The target was the sulfur relay protein TusB/DsrH from Pasteurellaceae.

Target sequence: MLYTLSKAQYDLNELTPILAQITENDALVLWQDGVLLAVKYPQLFTKISHLFILTNDIEARGLSPLFKSITLTEFVKITETFYPQVAL

Starting antibody Fv, with each chain numbered sequentially: VH: QVQLVQSGAEVKKPGSSVKVSCKASGYTFNNYAISWVRQAPGQGLEWMGRILISYGITNYAQKFQGRVTITADKSTSTAYMELSSLRSEDTAVYYCARQPPFENTDDNEEYWGQGTTVTVSS VL: QSVLTQPPSASGTPGQRVTISCSGSSSILEFYDFNWYQQLPGTAPKLLIYDNNKRPRGVPDRFSGSKSGTSASLAISGLQSEDEADYYCAAQPYNGTDEVFGGGIKLTVL

Co-folded model of the target and the binder:
């Protein structure tokens, strides 16, 4: 399954249990404003094996990546491997 | 110069625990992760887990989940790995290693301790 | 079963080029980075290649790595007698939350 986070703010009480269910067969993509979560709450993501952060959105916000980032082309390839998509 | 010095060899009985230390020097201890890898006699390498020292956050290989505890003492620049409920197949050399920094830098050197032999026998 | 498979041994002669393979069994490895380690007899492993094809400082450029899909290769050019060692491939998810080692390959220099 592919999970995506696109917003800068989430209710952490609702988000944390969902992230805890992510397995090695799933992926999590942070994109758009969601890339800010990796800066604000890196602890949420340290146990997620297939964590991806969109490079264009990091660079657009002047951030230094804490985690490895991906191109848009790589993001498309991830959607072909991890499905269905759940936008959180 | 970066150096990781591990505690000495240990002989343990089945069912007991072992705690191996890894004292770091020559760099800012908090800025890096420490990982633990073991190697049974005549066998390959096996990743056990790591600690992100600045955050105090650990990740464990599924095989060791529930038996391994990795900790760090920032005041002494020392990491520890404790393995419980020891069995004969836990006989191995245990290594600590400083992983490359998380940040995308050109400094991606990895440094290893000398290894600690743990023998589990009756 | 091992996620990463390496042949148990390989050989070459001084000055030759040797390629060591590492075959992944899972499609998830497409999204992993590959590392290579050298282990001389009686010593701790040494990182040779990280992030598929990058060399740490102090590793000569005659060591090179590549990734193709879920598989990786280490090439050693200008083979030297001191290159006789065990070589391990490893795969690591982008977040570095795990590392999976291959079974290792013994390289003999004849």
């Amino acid at each position: 399954m592919l999970y995506t986070l696109s917003k800068a703010q989430y209710d952490l009480n609702e988000l944390t249990p969902i992230l805890a269910q992510i397995t090695e067969n799933d992926a999590l993509v942070l994109w758009q404003d969601g890339v800010l979560l990796a800066v604000k709450y890196p602890q949420l993501f340290t146990k997620i094996s297939h964590l991806f952060i969109l490079t264009n959105d990091i660079e657009a916000r002047g951030l230094s990546p804490l985690f490895k980032s991906i191109t848009l082309t790589e993001f498309v390839k991830i959607t072909e491997t991890f499905y269905p998509q759940v936008a959180l | 110069q970066v150096q990781l010095v591990q505690s000495g060899a240990e002989v343990k009985k089945p069912g007991s625990s072992v705690k191996v230390s890894c004292k770091a020097s020559g760099y800012t201890f908090n800025n890096y992760a420490i990982s633990w890898v073991r190697q049974a006699p005549g066998q390959g390498l096996e990743w056990m887990g790591r600690i992100l020292i600045s955050y105090g956050i650990t990740n464990y290989a599924q095989k060791f989940q529930g038996r391994v505890t990795i900790t760090a003492d920032k005041s002494t620049s020392t990491a520890y790995m404790e393995l419980s409920s020891l069995r004969s197949e836990d006989t191995a050399v245990y290594y600590c290693a400083r992983q490359p920094p998380f940040e995308n830098t050109d400094d991606n050197e990895e440094y290893w301790g000398q290894g600690t032999t743990v023998t589990v026998s009756s | 079963q091992s996620v990463l498979t390496q042949p148990p041994s390989a050989s070459g002669t001084p000055g030759q080029r040797v390629t060591i393979s590492c075959s992944g069994s899972s499609s998830i490895l497409e999204f992993y980075d590959f590392n290579w380690y050298q282990q001389l007899p009686g010593t701790a492993p040494k990182l040779l290649i990280y992030d598929n094809n990058k060399r740490p400082r102090g590793v000569p450029d005659r060591f090179s790595g590549s990734k193709s899909g879920t598989s990786a290769s280490l090439a050693i050019s200008g083979l030297q007698s001191e290159d006789e060692a065990d070589y391990y491939c490893a795969a690591q998810p982008y977040n570095g939350t795990d590392e999976v080692f291959g079974g290792g390959i013994k390289l003999t220099v004849l």

All structures and outcomes here were predicted by computation, and none was tested experimentally.

The first mutant carried H:I57T in CDR-H2 (H: and L: mark the binder's heavy and light chains; target residues have no prefix). The isoleucine had rested against Q43 and T46. With H:I57T applied, predicted binding was greatly enhanced, and this mutant became the running best. Threonine packed against T46 and K47 and hydrogen-bonded to T46. Its hydroxyl probably suited this polar loop better than a purely hydrocarbon side chain.

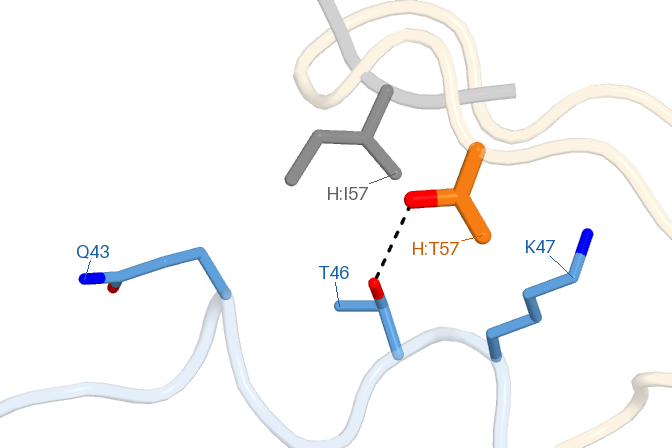
H:I57T beside Q43, T46 and K47, with the old side chain gray, the new one orange and target residues blue. These views use one predicted model apiece and draw its polar contacts as dashes; only those that persist from model to model count as bonds in the text.

Next came H:N59Y/L:I28S/L:Y32S. H:N59 had hydrogen-bonded to the K47 backbone, while in CDR-L1, L:I28 had touched H50 and F82 and L:Y32 had packed and hydrogen-bonded with H50. Once these mutations were made, the modelled interaction was severely undermined. No reliable binding pose emerged, so contacts could not explain the result or single out a mutation.

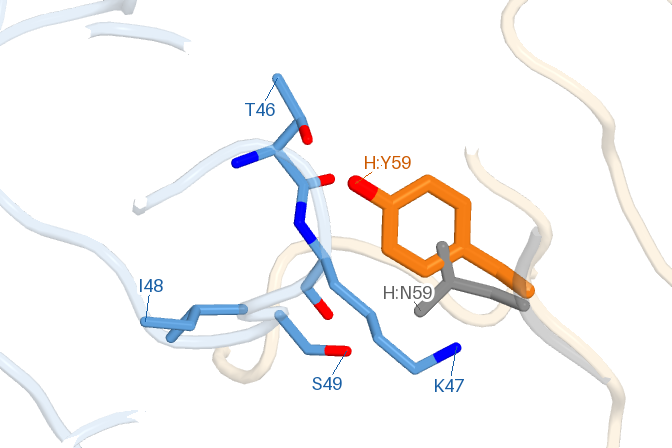
H:N59Y near T46, K47, I48 and S49, with the mutant overlaid on the earlier pose.

L:D33L replaced a CDR-L1 aspartate that had formed a salt bridge with K68. The mutant's predicted engagement with the target remained about steady, and it was not kept. The pose shifted, leucine lay against K68, and L:Y94 gained a backbone hydrogen bond to it. Lysine offers a long hydrocarbon stem as well as a charge, so packing may have offset the lost ion pair.

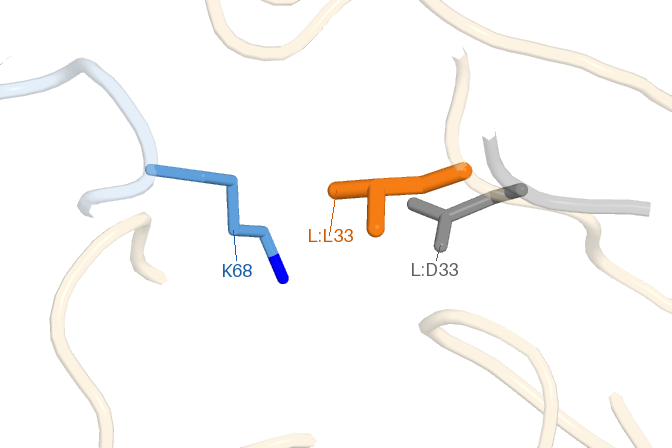
L:D33L beside target K68.

In H:R50T/H:E103M/L:T97E, the original H:R50 had hydrogen-bonded to the T46 backbone, H:E103 had touched L66, and L:T97 had contacted K47 and hydrogen-bonded to S49. Modelled in complex with the target, this mutant was seemingly a much weaker binder. H:M103 still reached L66, but H:T50 made no lasting contact, L:E97 only grazed T46, and H:T57 let go of T46. A loosened grip on that loop was a plausible cause, though the mutations were not separated.

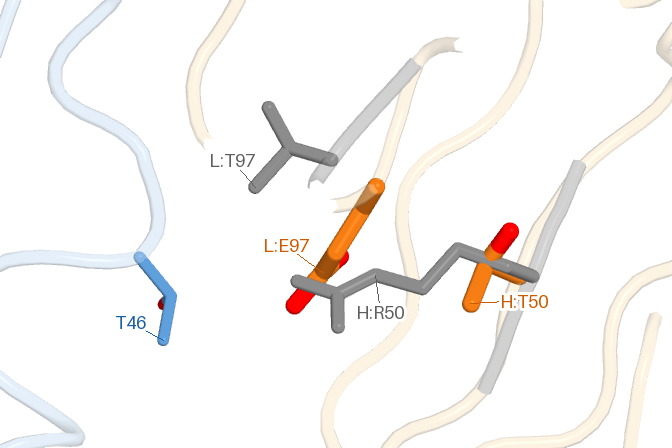
L:T97E and H:R50T near T46, with the old binder overlaid on the new pose.

H:E103Y changed only the CDR-H3 glutamate that had touched L66. In the predictions, the binder performed like the running best, which stayed in place. Tyrosine packed against K68 and made a backbone hydrogen bond with L66. These gains were perhaps cancelled by the loss of the salt bridge from L:D51 to K68 and the hydrogen bond from L:Y94 to E74.

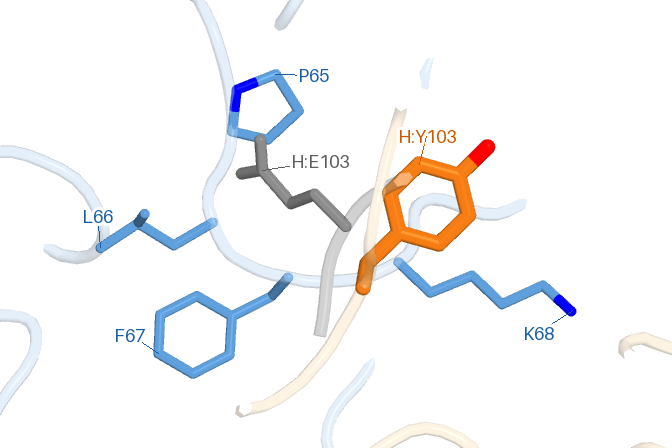
H:E103Y beside P65, L66, F67 and K68.

H:T57I/H:F102Y/H:E103Y altered the threonine at T46 and K47, a phenylalanine lying against L66 and F67, and the glutamate beside L66. Introducing these mutations sharply lowered the computed affinity. H:I57 returned to Q43 and T46 without a hydrogen bond, and H:Y55 lost touch with both. H:Y102 made a backbone hydrogen bond with K68, while H:Y103 merely brushed P65 and F67. Losing threonine was a likely contributor, given the first mutant, although the tyrosines could have shared responsibility.

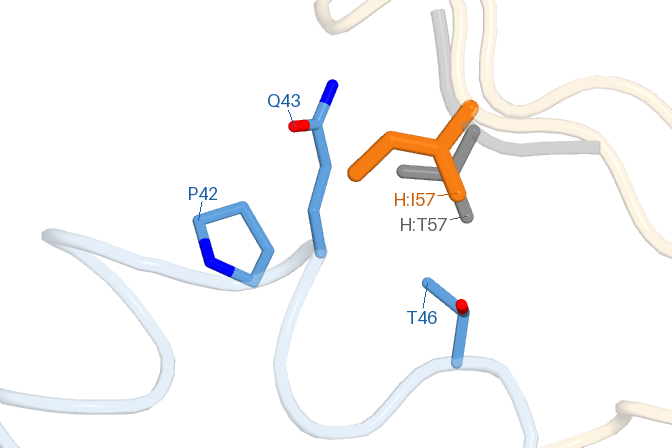
H:T57I near P42, Q43 and T46, with the old binder overlaid on the new pose.

L:Y94N replaced a CDR-L3 tyrosine that had spanned F52, K68 and I70 and hydrogen-bonded to E74. With this mutation applied, predicted binding was greatly reduced. Asparagine touched only K68, and the heavy chain lost hydrogen bonds to T46. The short, polar side chain apparently could not cover the hydrophobic surface formed by F52 and I70.

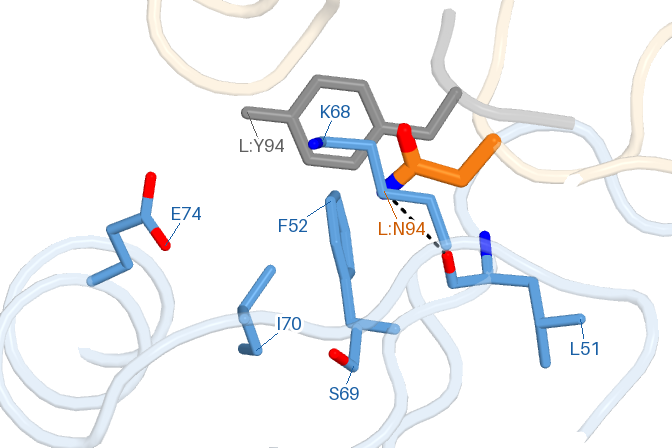
L:Y94N among F52, K68, I70 and E74.

H:Y55F/L:I28L/L:D33L changed a tyrosine lying over P42, Q43, T46 and L66, the isoleucine at H50 and F82, and the aspartate paired with K68. Once they were made, the modelled interaction was strengthened, and all three mutations passed into the running best. H:F55 covered P42 and L66, L:L28 moved to E24, and L:L33 leaned on K68. H:N59 and L:Y94 gained hydrogen bonds to the target backbone, while H:R50 and H:T57 lost theirs to T46. Phenylalanine may have suited the nonpolar P42 and L66, but its effect was not isolated, and L:D33L alone had been neutral.

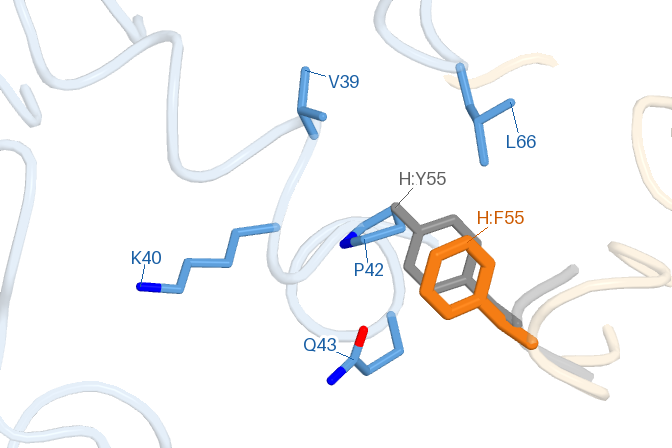
H:Y55F near P42, Q43 and L66, with the old binder overlaid on the new pose.

L:F31D put aspartate where a CDR-L1 ring had nestled among F52, K77, I78, T81 and F82. The mutant's predicted engagement faded drastically, and it could not be placed reliably on the target. There were no new contacts to interpret, but exchanging an aromatic ring for a small charged group in a largely hydrophobic site would be expected to sacrifice packing and strip water from a charge.

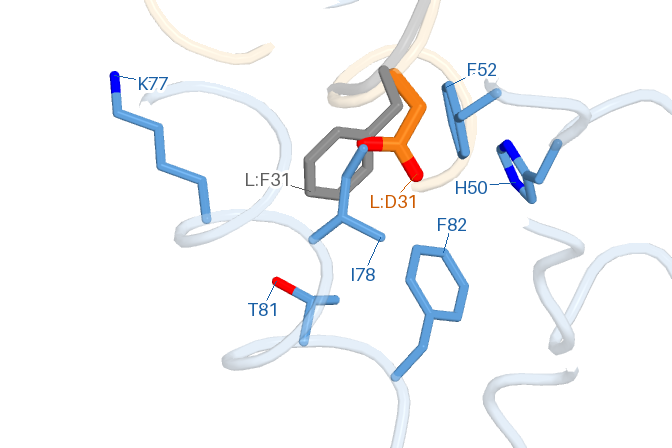
L:F31D among F52, K77, I78, T81 and F82, with the mutant overlaid on the earlier pose.

H:N104Y/L:L28K/L:D51K followed. H:N104 had made no stable contact, L:L28 had touched E24, and L:D51 in CDR-L2 had formed a salt bridge with K68. The binder was predicted to underperform the running best. In a shifted pose, H:Y104 hydrogen-bonded to the backbone of L66 and F67, and L:K28 to N25, but L:K51 and L:L33 no longer held K68. Placing a positive charge near that lysine may have outweighed the new bonds, though this combination could not establish it.

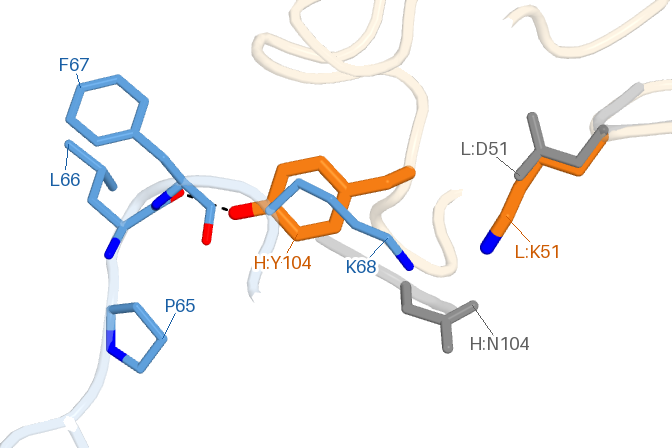
H:N104Y and L:D51K near L66, F67 and K68, with the old binder overlaid on the new pose.

L:Y94M exchanged the tyrosine that now touched F52, K68, S69 and I70 and hydrogen-bonded to E74 and the K68 backbone. Introducing it kept the computed affinity about level, and the running best retained tyrosine. Methionine still reached F52, K68 and I70, and H:T57 regained its bond to T46. The contrast with asparagine suggested that hydrophobic reach mattered more here than the bond to E74.

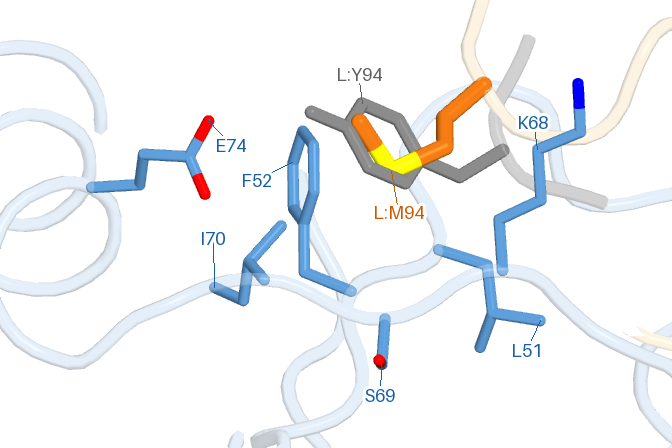
L:Y94M among F52, K68, I70 and E74.

H:F102Y added a hydroxyl to the CDR-H3 ring that had rested on L66 and F67. With this mutation applied, predicted binding was roughly maintained, and the running best was unchanged. Tyrosine kept only the L66 contact, so either ring seemed adequate and the hydroxyl offered no evident benefit.

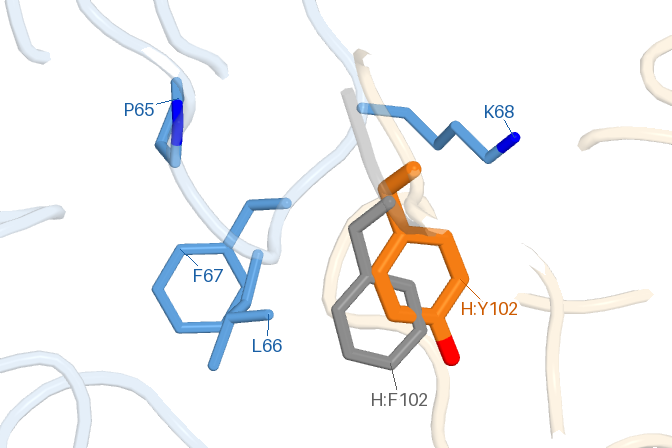
H:F102Y beside P65, L66, F67 and K68.

L:N95G replaced a CDR-L3 asparagine that had hydrogen-bonded to the backbone of T46 and I48 and touched L51 and F67. Once it was made, the modelled interaction was strengthened, giving a new running best. Glycine formed a backbone-to-backbone hydrogen bond with S49, H:T57 recovered its bond to T46 and its contact with K47, and L:L28 reached F82. Having no side chain probably let the loop settle closer to S49 or adopt a more suitable shape.

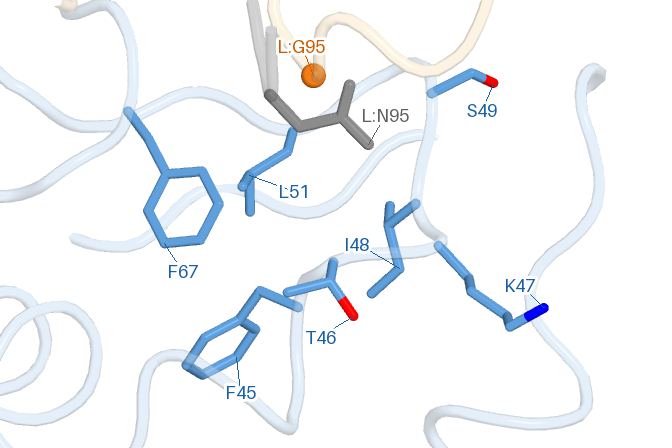
L:N95G near T46, I48, S49, L51 and F67.

H:L52H/L:L33W/L:Y94V replaced the leucines touching T46 and K68, respectively, and the tyrosine across F52, K68 and I70. This mutant's predicted engagement fell steeply. H:H52 found no stable partner, L:W33 and L:V94 touched only K68, and H:T57 lost its packing against T46 and K47. Valine's short reach fitted the earlier results at that position, but the other mutations may also have contributed.

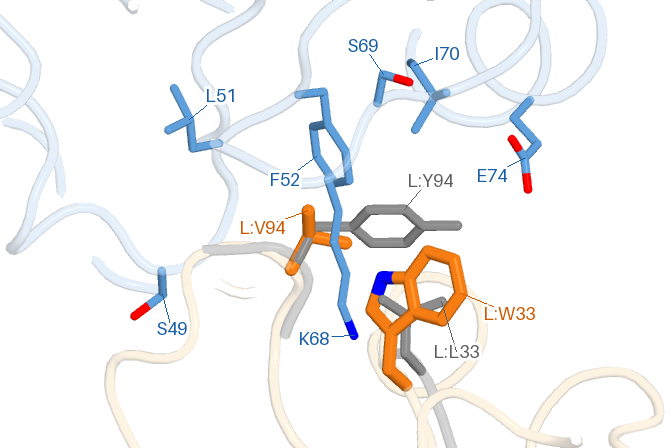
L:Y94V and L:L33W near F52, K68, I70 and E74.

L:G95A added a methyl group to the residue whose backbone had bonded to S49. Modelled with the target, the mutant was seemingly a weaker binder. Alanine touched S49 without that backbone bond, and L:L33 slipped off K68, although L:T97 gained a hydrogen bond to S49. Since both alanine and asparagine trailed glycine, even a small side chain appeared to hinder the fit.

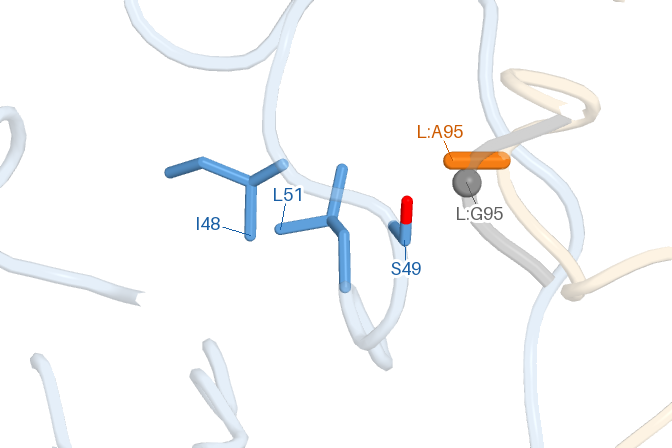
L:G95A beside I48, S49 and L51.

L:D51Q substituted a neutral amide for the carboxylate paired with K68. In the predictions, the binder fell short of the running best. Glutamine still lay against K68 but could not form a salt bridge, and H:T58 lost its backbone hydrogen bond to K47. Together with the mutant containing L:D51K, this suggested that negative charge was useful here.

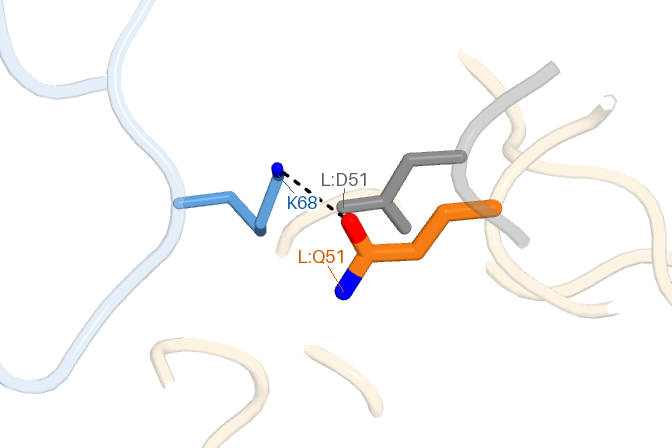
L:D51Q beside target K68.

L:Y94N was tried again, now next to L:G95, where the tyrosine had still covered F52, K68 and I70 and bonded to E74. Introducing it greatly lowered the predicted affinity. This time asparagine touched F52 and hydrogen-bonded to the backbone of L51 and K68, but again missed I70. The new polar bonds apparently could not replace broad hydrophobic packing.

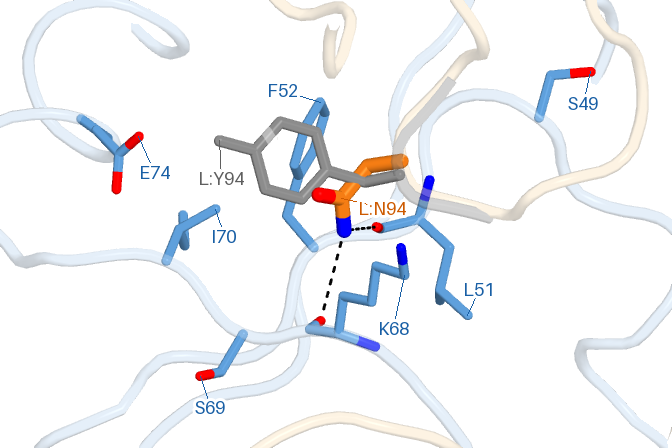
L:Y94N among L51, F52, K68, I70 and E74.

H:N59H changed a CDR-H2 asparagine that by then only skimmed T46 and K47. With it applied, predicted binding was essentially maintained, and the mutation was not kept. Histidine hydrogen-bonded to the T46 backbone and L:T97 to S49, while H:T58 lost its bond to K47, in what was probably an even trade.

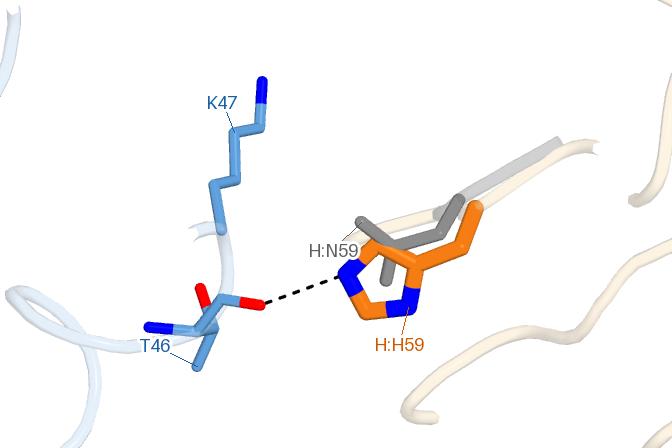
H:N59H beside T46 and K47.

The best design overall carried H:Y55F/H:I57T/L:I28L/L:D33L/L:N95G. It had a confidently modelled interface and was predicted to bind far better than the starting Fv.

Final sequence: VH: QVQLVQSGAEVKKPGSSVKVSCKASGYTFNNYAISWVRQAPGQGLEWMGRILISFGTTNYAQKFQGRVTITADKSTSTAYMELSSLRSEDTAVYYCARQPPFENTDDNEEYWGQGTTVTVSS VL: QSVLTQPPSASGTPGQRVTISCSGSSSLLEFYLFNWYQQLPGTAPKLLIYDNNKRPRGVPDRFSGSKSGTSASLAISGLQSEDEADYYCAAQPYGGTDEVFGGGIKLTVL

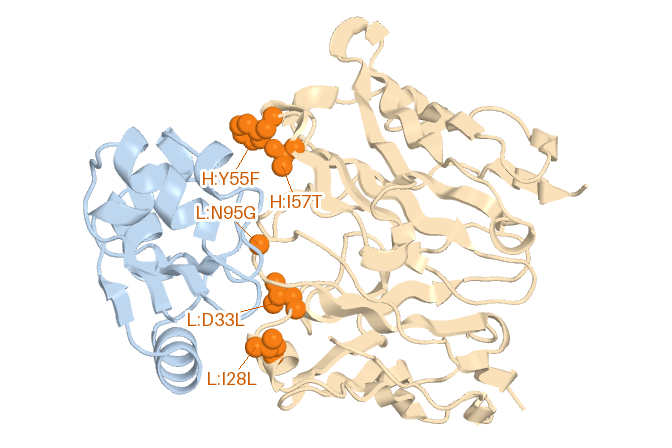
The whole final complex, with the target pale blue, the binder pale orange and side chains that differ from the start shown as orange spheres.

Taken together, the predictions favored large hydrophobic side chains around target F52. L:F31 supplied an aromatic ring against F52, I78 and F82, while L:Y94 spanned F52, K68 and I70, a role that methionine filled about equally well. Next to it, L:G95 was preferred for its backbone approach to S49. At K68, the favored arrangement was a negative charge from L:D51 with packing from L:L33, although aspartate at the latter position had performed similarly.

On the heavy chain, the predictions favored the small, hydrogen-bonding H:T57 against T46 and K47, supported in the final model by H:R50, H:L52 and H:T58. The rings of H:F55 and H:F102 covered the surface around L66, and the single mutations H:N59H, H:F102Y and H:E103Y made little difference. The choices to avoid were aspartate in place of L:F31, a short side chain in place of L:Y94, added bulk at L:G95, loss of the charge at L:D51, and isoleucine in place of H:T57. Extra hydrogen bonds did not by themselves improve predicted binding when they came at the expense of these contacts.